The binder, a nanobody, covered one face of a helix on its target, an alphaproteobacterial DUF2188 domain-containing protein, along with neighbouring strands and loops. This surface had a hydrophobic centre bordered by acidic and basic side chains.

Target sequence: MDGSPTKSRYYVVYDDGAWMIQCDGENSEPYMYRNDAFRDAVALAHLDGRNGRLADVIVQSEDDLFRPGWDSTRDSYPPPLVPEH

Starting binder: QVQLQESGGGLVMTGGSLRLSCAVSGRTDSVHILAWFRQAPGKEREFVSGMIVKASFTYSADSVKDRFTISRDKTKNTVYLQMNSLKPEDTAVYYCAASVRQSADDLEDPDRYDYWGQGTQVTVSS

In silico complex, binder last:
Amino acid sequence: MDGSPTKSRYYVVYDDGAWMIQCDGENSEPYMYRNDAFRDAVALAHLDGRNGRLADVIVQSEDDLFRPGWDSTRDSYPPPLVPEH
Amino acid sequence: QVQLQESGGGLVMTGGSLRLSCAVSGRTDSVHILAWFRQAPGKEREFVSGMIVKASFTYSADSVKDRFTISRDKTKNTVYLQMNSLKPEDTAVYYCAASVRQSADDLEDPDRYDYWGQGTQVTVSS
């Protein structure tokens, strides 16, 4: 922690029938589609990364495991869009 | 189909405070992002502060980050900009803007925003 960059981490999670973004203990309002939550989370993380911070987005997959979705140090903005159901 | 109307501008002394309001009407359920921009004479319109409505997270330009706060009253469909510790360089016309679409443009880019208010003048005297 000391001497390391602060990292902003946004989680895209499914809870109670909806998707939401979680960051630093705060939850977004619900999204109907994961891709919409993901795009907003990446937009926030991208802005955080431009201000000299490390930022990423972690996404809950259909197996309920959390996987890297976007990272300010290796991924471009905007992220590729994925088809919706 | 979204209408934005700013209010609360005026003349204020250096070091003072002012709160701007933006009333949002029309198809308010379609609004994705609400933001404040400003434009000083002879300068380009620049981003001040914004909010992704569904995320309820806010973001601000570095120049105002510790002095200006964006907030929203969801029940009144109103977004606010609280401006503290005002400086003469904050003098500008302040615009409320709304995005109703997903976009590849950065959140600070005016081209991201689909609807604009008419603006309210803020003048900070020395």
């Amino acid at each position: 922690m000391d001497g390391s960059p602060t990292k902003s981490r946004y989680y895209v999670v499914y809870d109670d029938g909806a998707w939401m973004i979680q960051c630093d203990g705060e939850n977004s309002e619900p999204y109907m589609y994961r891709n919409d939550a993901f795009r907003d989370a990446v937009a926030l993380a991208h802005l955080d990364g431009r201000n000299g911070r490390l930022a990423d987005v972690i996404v809950q997959s259909e197996d309920d495991l959390f996987r890297p979705g976007w990272d300010s140090t290796r991924d471009s903005y905007p992220p590729p869009l994925v088809p919706e159901h | 189909q979204v209408q934005l109307q700013e209010s609360g501008g005026g003349l204020v002394m250096t070091g003072g405070s002012l709160r701007l309001s933006c009333a949002v009407s029309g198809r308010t359920d379609s609004v994705h992002i609400l933001a404040w921009f400003r434009q000083a004479p002879g300068k380009e319109r620049e981003f001040v502060s914004g909010m992704i409505v569904k995320a309820s997270f806010t973001y601000s330009a570095d120049s105002v980050k510790d002095r200006f706060t964006i907030s929203r009253d969801k029940t009144k469909n109103t977004v606010y900009l609280q401006m503290n510790s005002l400086k003469p360089e904050d003098t500008a016309v302040y615009y409320c803007a709304a995005s109703v679409r997903q976009s590849a443009d950065d959140l600070e880019d005016p081209d991201r925003y689909d609807y604009w208010g008419q603006g309210t003048q803020v003048t900070v005297s020395s």

Every structure and binding outcome described here came from computational prediction, not measurement. Residues are numbered sequentially along each chain, not by an antibody scheme. Each design was made from the incumbent, the best design up to that point.

## Design 1: H32N and F57N

With H32N and F57N, the binder's predicted hold on the target loosened. In the starting design, H32 in CDR1 hydrogen-bonded to target D40, and F57 in CDR2 lay against target Y10, I21, C23, E26 and L44. The variant could not be placed reliably. Losing the aromatic ring was a plausible cause, but neither edit was tested alone.

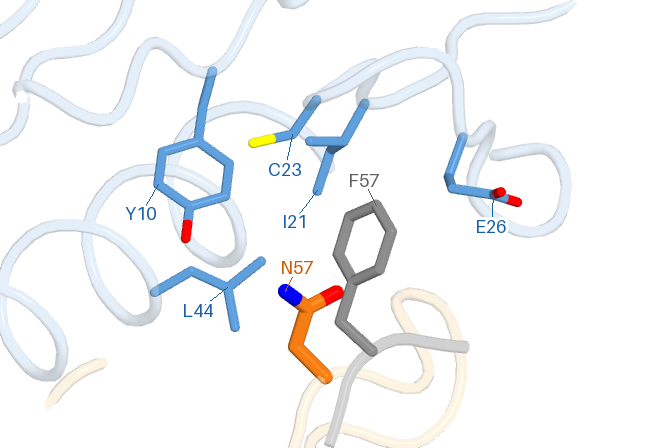
F57N beside target Y10, I21, C23, E26 and L44, with the old side chain gray, the new one orange and target residues blue. Dashes in these pictures mark polar contacts in a single prediction; the description keeps to bonds found in a majority of the models.

## Design 2: I52V and E108R

With I52V and E108R, predicted affinity fell sharply. Binder I52 had rested on target D40 and L44, while E108 in CDR3 touched target L47 and formed a salt bridge with R50. No dependable complex emerged. Valine may have left a gap, and arginine may have repelled R50.

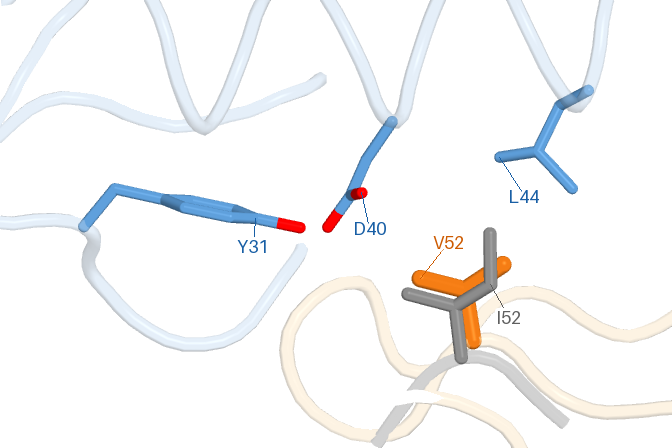
I52V with target Y31, D40 and L44.

## Design 3: I52N and A104T

The variant with I52N and A104T showed a large loss in computed affinity. Its position on the target was uncertain. Asparagine put a polar group where isoleucine had met target L44, probably a poor match, though threonine also added bulk where binder A104 had touched target P78.

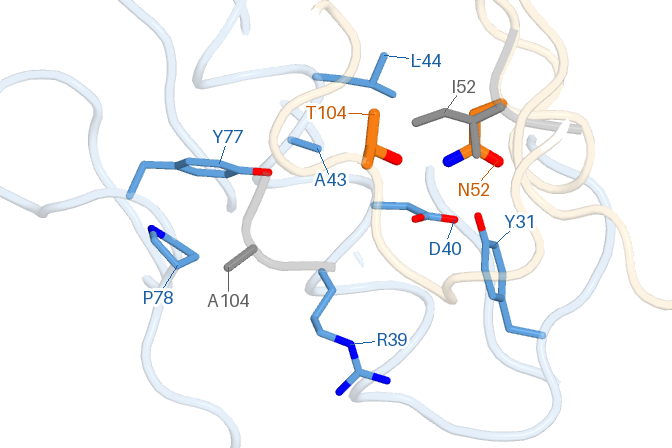
A104T and I52N, laid onto the earlier pose, near target R39, D40, L44 and P78.

## Design 4: A55S

When A55S was applied, predicted binding stayed about flat. Like the alanine, this CDR2 serine only grazed the target around I21, S28 and Y31, and its hydroxyl found no partner. Binder Q102 lost its packing against target R39. The starting design remained the incumbent.

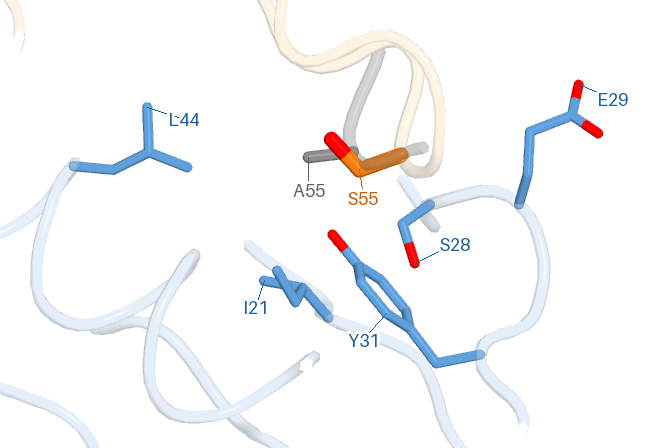
A55S with target I21, S28, E29, Y31 and L44.

## Design 5: A55E and F57Q

In the presence of A55E and F57Q, modelled binding appeared greatly diminished. With no trustworthy pose, the reasons could only be inferred: glutamate brought bulk and negative charge near target E29, and glutamine removed the ring that had covered the hydrophobic patch.

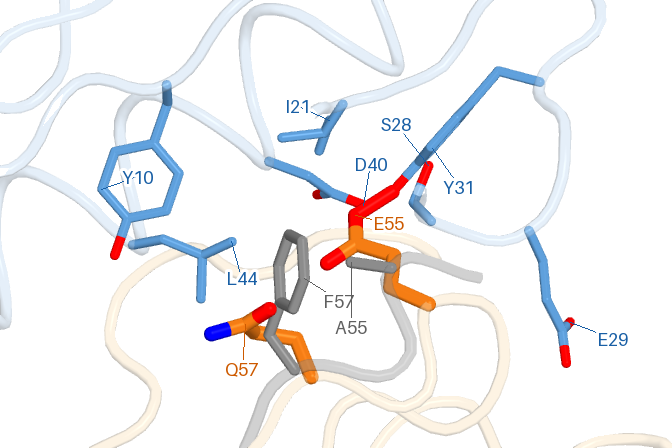
F57Q and A55E with target Y10, I21, E29, Y31 and L44.

## Design 6: S56T and A104D

With S56T and A104D, the predicted hold tightened. Binder S56 had only brushed target E29, whereas T56 packed against it and hydrogen-bonded to the backbone of target N27. D104 kept the contact with target P78 and added a salt bridge to R39. Elsewhere, binder D62 paired with target R53, and binder L107 reached target L44. Either edit could have supplied the gain, and both were carried forward.

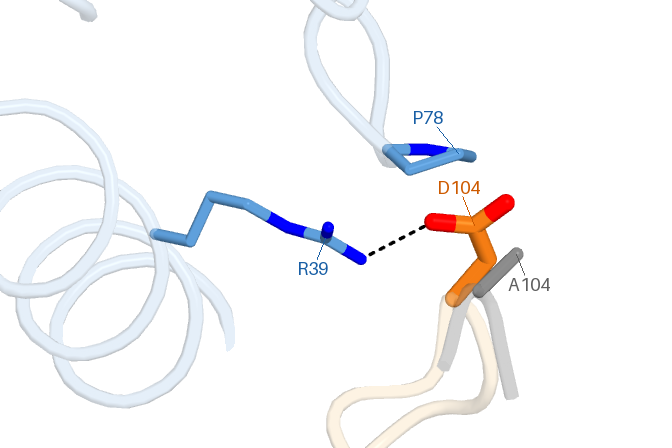
A104D with target R39 and P78.

## Design 7: A55P and D104A

With A55P and D104A, computed affinity fell steeply, and no reliable pose was found. Restoring alanine removed the charge that had paired with target R39. Proline may also have distorted CDR2 next to the backbone hydrogen bond between binder K54 and target E29.

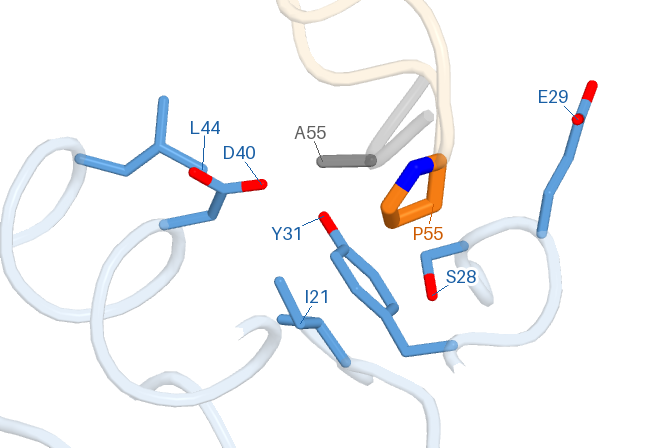
A55P, laid onto the earlier pose, near target I21, S28, E29 and Y31.

## Design 8: I52S and L107S

The variant with I52S and L107S showed a large loss in predicted affinity and could not be positioned with confidence. Both original side chains had lain on the target helix, I52 on D40 and L44, and L107 on A43, L44 and L47. Two small polar serines probably covered that face poorly.

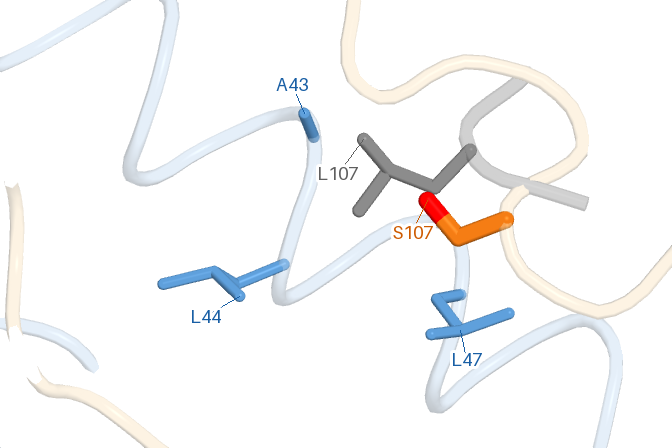
L107S with target A43, L44 and L47.

## Design 9: A55P and E108D

When A55P and E108D were applied, modelled binding went down a long way, leaving no dependable pose. Proline again may have strained CDR2, while the shorter aspartate may have struggled to reach target L47 and R50 as glutamate had.

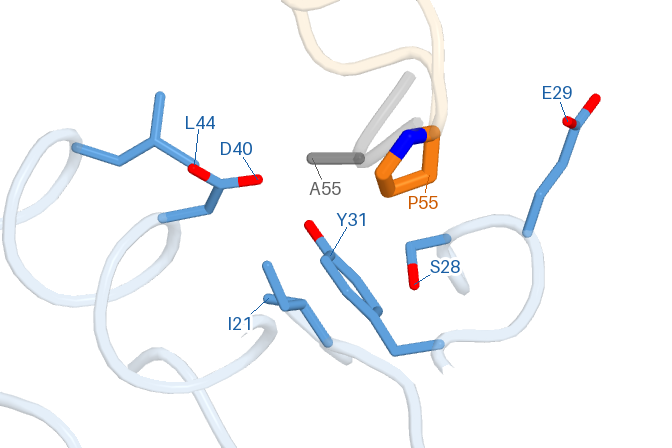
A55P with target I21, S28, E29 and Y31.

## Design 10: D105N

In the presence of D105N, predicted binding appeared essentially unaffected. Both residues at this CDR3 position merely skimmed target Y77, suggesting that the charge contributed little. The edit was not kept.

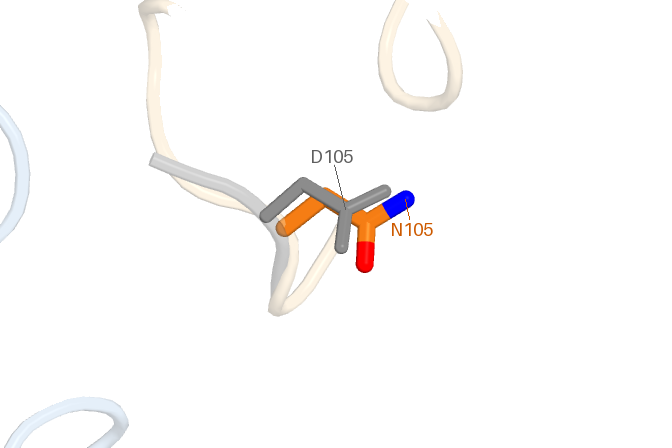
D105N, with no target residue close enough to be drawn.

## Design 11: I33A and A55S

With I33A and A55S, the modelled hold tightened, and this design became the incumbent. Binder position 33 had no steady target contact before or after. S55 turned a glancing contact into a backbone hydrogen bond with target Y31. Binder F57 gained packing on target Y10, and binder Q102 gained hydrogen bonds to target R39 and the D36 backbone. Since A55S alone had been neutral, I33A or the edits from design 6 may have let the loops settle differently.

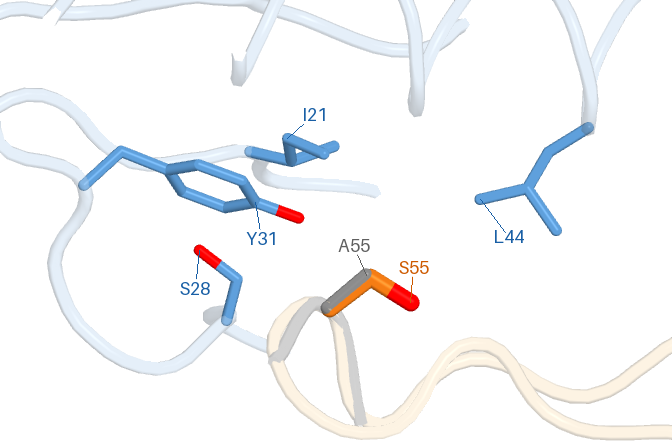
A55S with target I21, S28, Y31 and L44.

## Design 12: D104P and L107F

With D104P and L107F, predicted affinity fell heavily. P104 still touched target P78 but lost the salt bridge to R39. F107 rested on target L47 instead of A43 and L44, perhaps because the ring did not fit where leucine had. Either change could have been responsible.

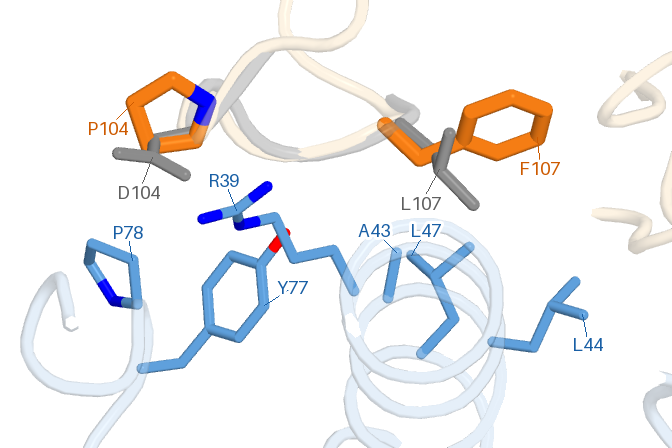
D104P and L107F with target R39, A43, L44, L47 and P78.

## Design 13: R112E

Variant R112E showed a gain in computed affinity and became the incumbent. The CDR3 arginine had lightly touched target A43 and Y77, while glutamate made no steady contact. Binder D105 gained a backbone hydrogen bond to target Y77, but binder L107 lost its packing on target A43 and L44. These contacts did not clearly explain the gain.

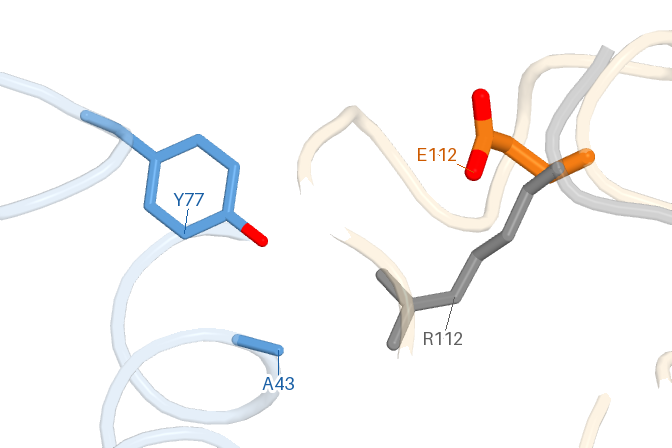
R112E with target A43 and Y77.

## Design 14: Q102R and D105G

When Q102R and D105G were applied, predicted binding went up, and both edits were kept. Q102 had hydrogen-bonded to target R39, D40 and the D36 backbone. R102 lay along all three and formed salt bridges with both aspartates, which may have outweighed the like charge of R39 and the lost bond from binder H32 to D40. G105 retained the backbone bond to target Y77, and its share of the gain was not isolated.

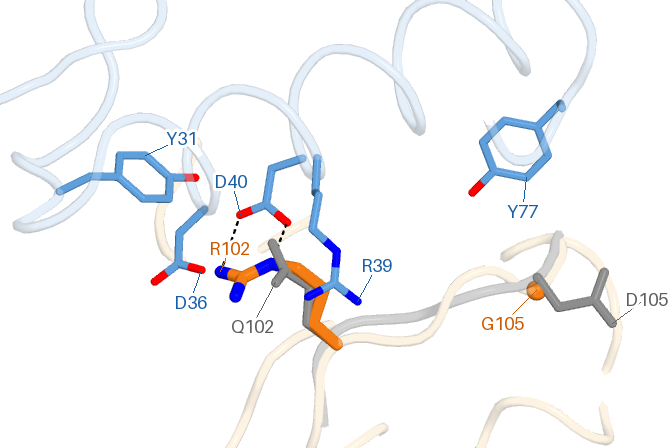
Q102R and D105G with target D36, R39, D40 and Y77.

## Design 15: S55G

In the presence of S55G, modelled binding appeared much diminished. The bond to target Y31 disappeared, and glycine only grazed target S28 and E29. Binder T56 lost its bond to target N27, and binder F57 its contact with target Y10, suggesting a more flexible, less well seated CDR2. Renewed contacts from binder H32 and L107 did not compensate.

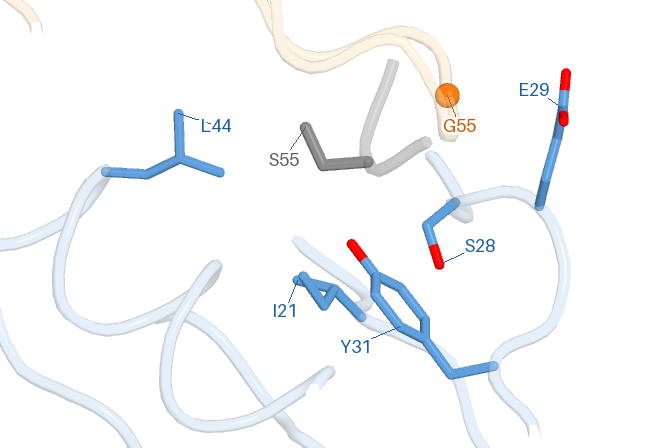
S55G with target I21, S28, E29 and Y31.

## Design 16: T58L and R102L

With T58L and R102L, the predicted hold loosened greatly. L102 only brushed target R39 and could not pair with D36 or D40, and binder D104 lost its bridge to R39. Binder position 58 gave up a faint contact with target L44. The lost charge pairs offered a likely explanation, although T58L could have contributed.

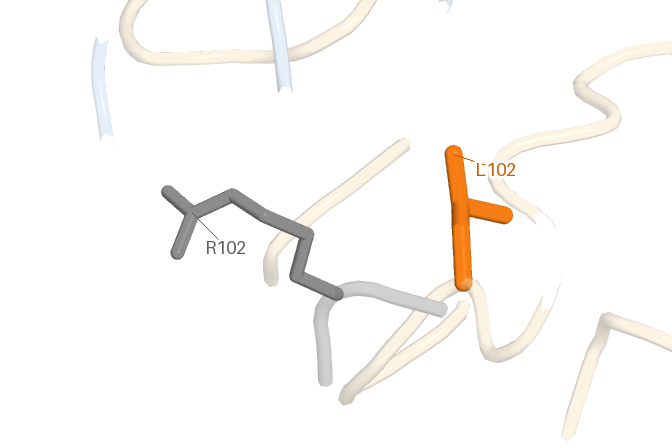
R102L, with the old binder laid onto the new pose and no target residue close enough to be drawn.

## The final design

Design 14 was the best overall, with predicted binding far better than at the start and a confidently modelled interface. It carried I33A, A55S, S56T, Q102R, A104D, D105G and R112E.

Final binder: QVQLQESGGGLVMTGGSLRLSCAVSGRTDSVHALAWFRQAPGKEREFVSGMIVKSTFTYSADSVKDRFTISRDKTKNTVYLQMNSLKPEDTAVYYCAASVRRSDGDLEDPDEYDYWGQGTQVTVSS

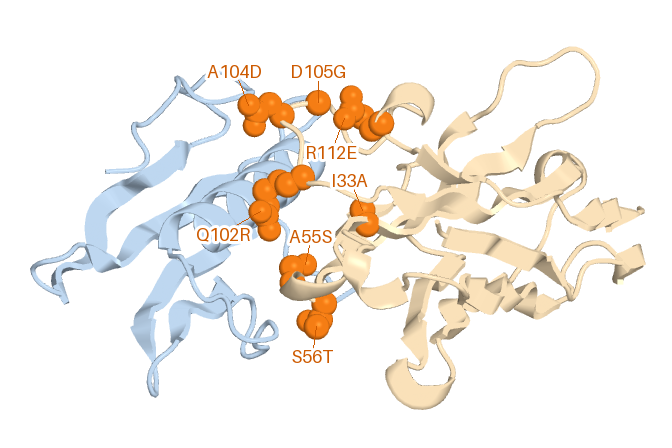
The final complex, with the target pale blue, the binder pale orange and side chains that differ from the start as orange spheres.

The predictions favored hydrophobic CDR2 side chains around target L44: I52, an aromatic F57 extending to target Y10 and I21, and the unedited Y59 extending to target L47. Beside them, binder K54, S55 and T56 hydrogen-bonded to the target loop from N27 to Y31.

Around this centre, they favored complementary charges: binder R102 for target D36 and D40, an acid at binder 104 for target R39, and acids at binder 106 and 108 for target R50. Framework D62 and K74 paired with target R53 and E29, respectively. Binder position 105 tolerated several residues, and glutamate was preferred to arginine at 112.

The predictions disfavored glycine at binder position 55. On the weaker evidence of paired edits, they also argued against proline or glutamate there, smaller or polar residues at 52 and 57, serine or phenylalanine at 107, and disturbing the salt bridges from 102, 104 and 108.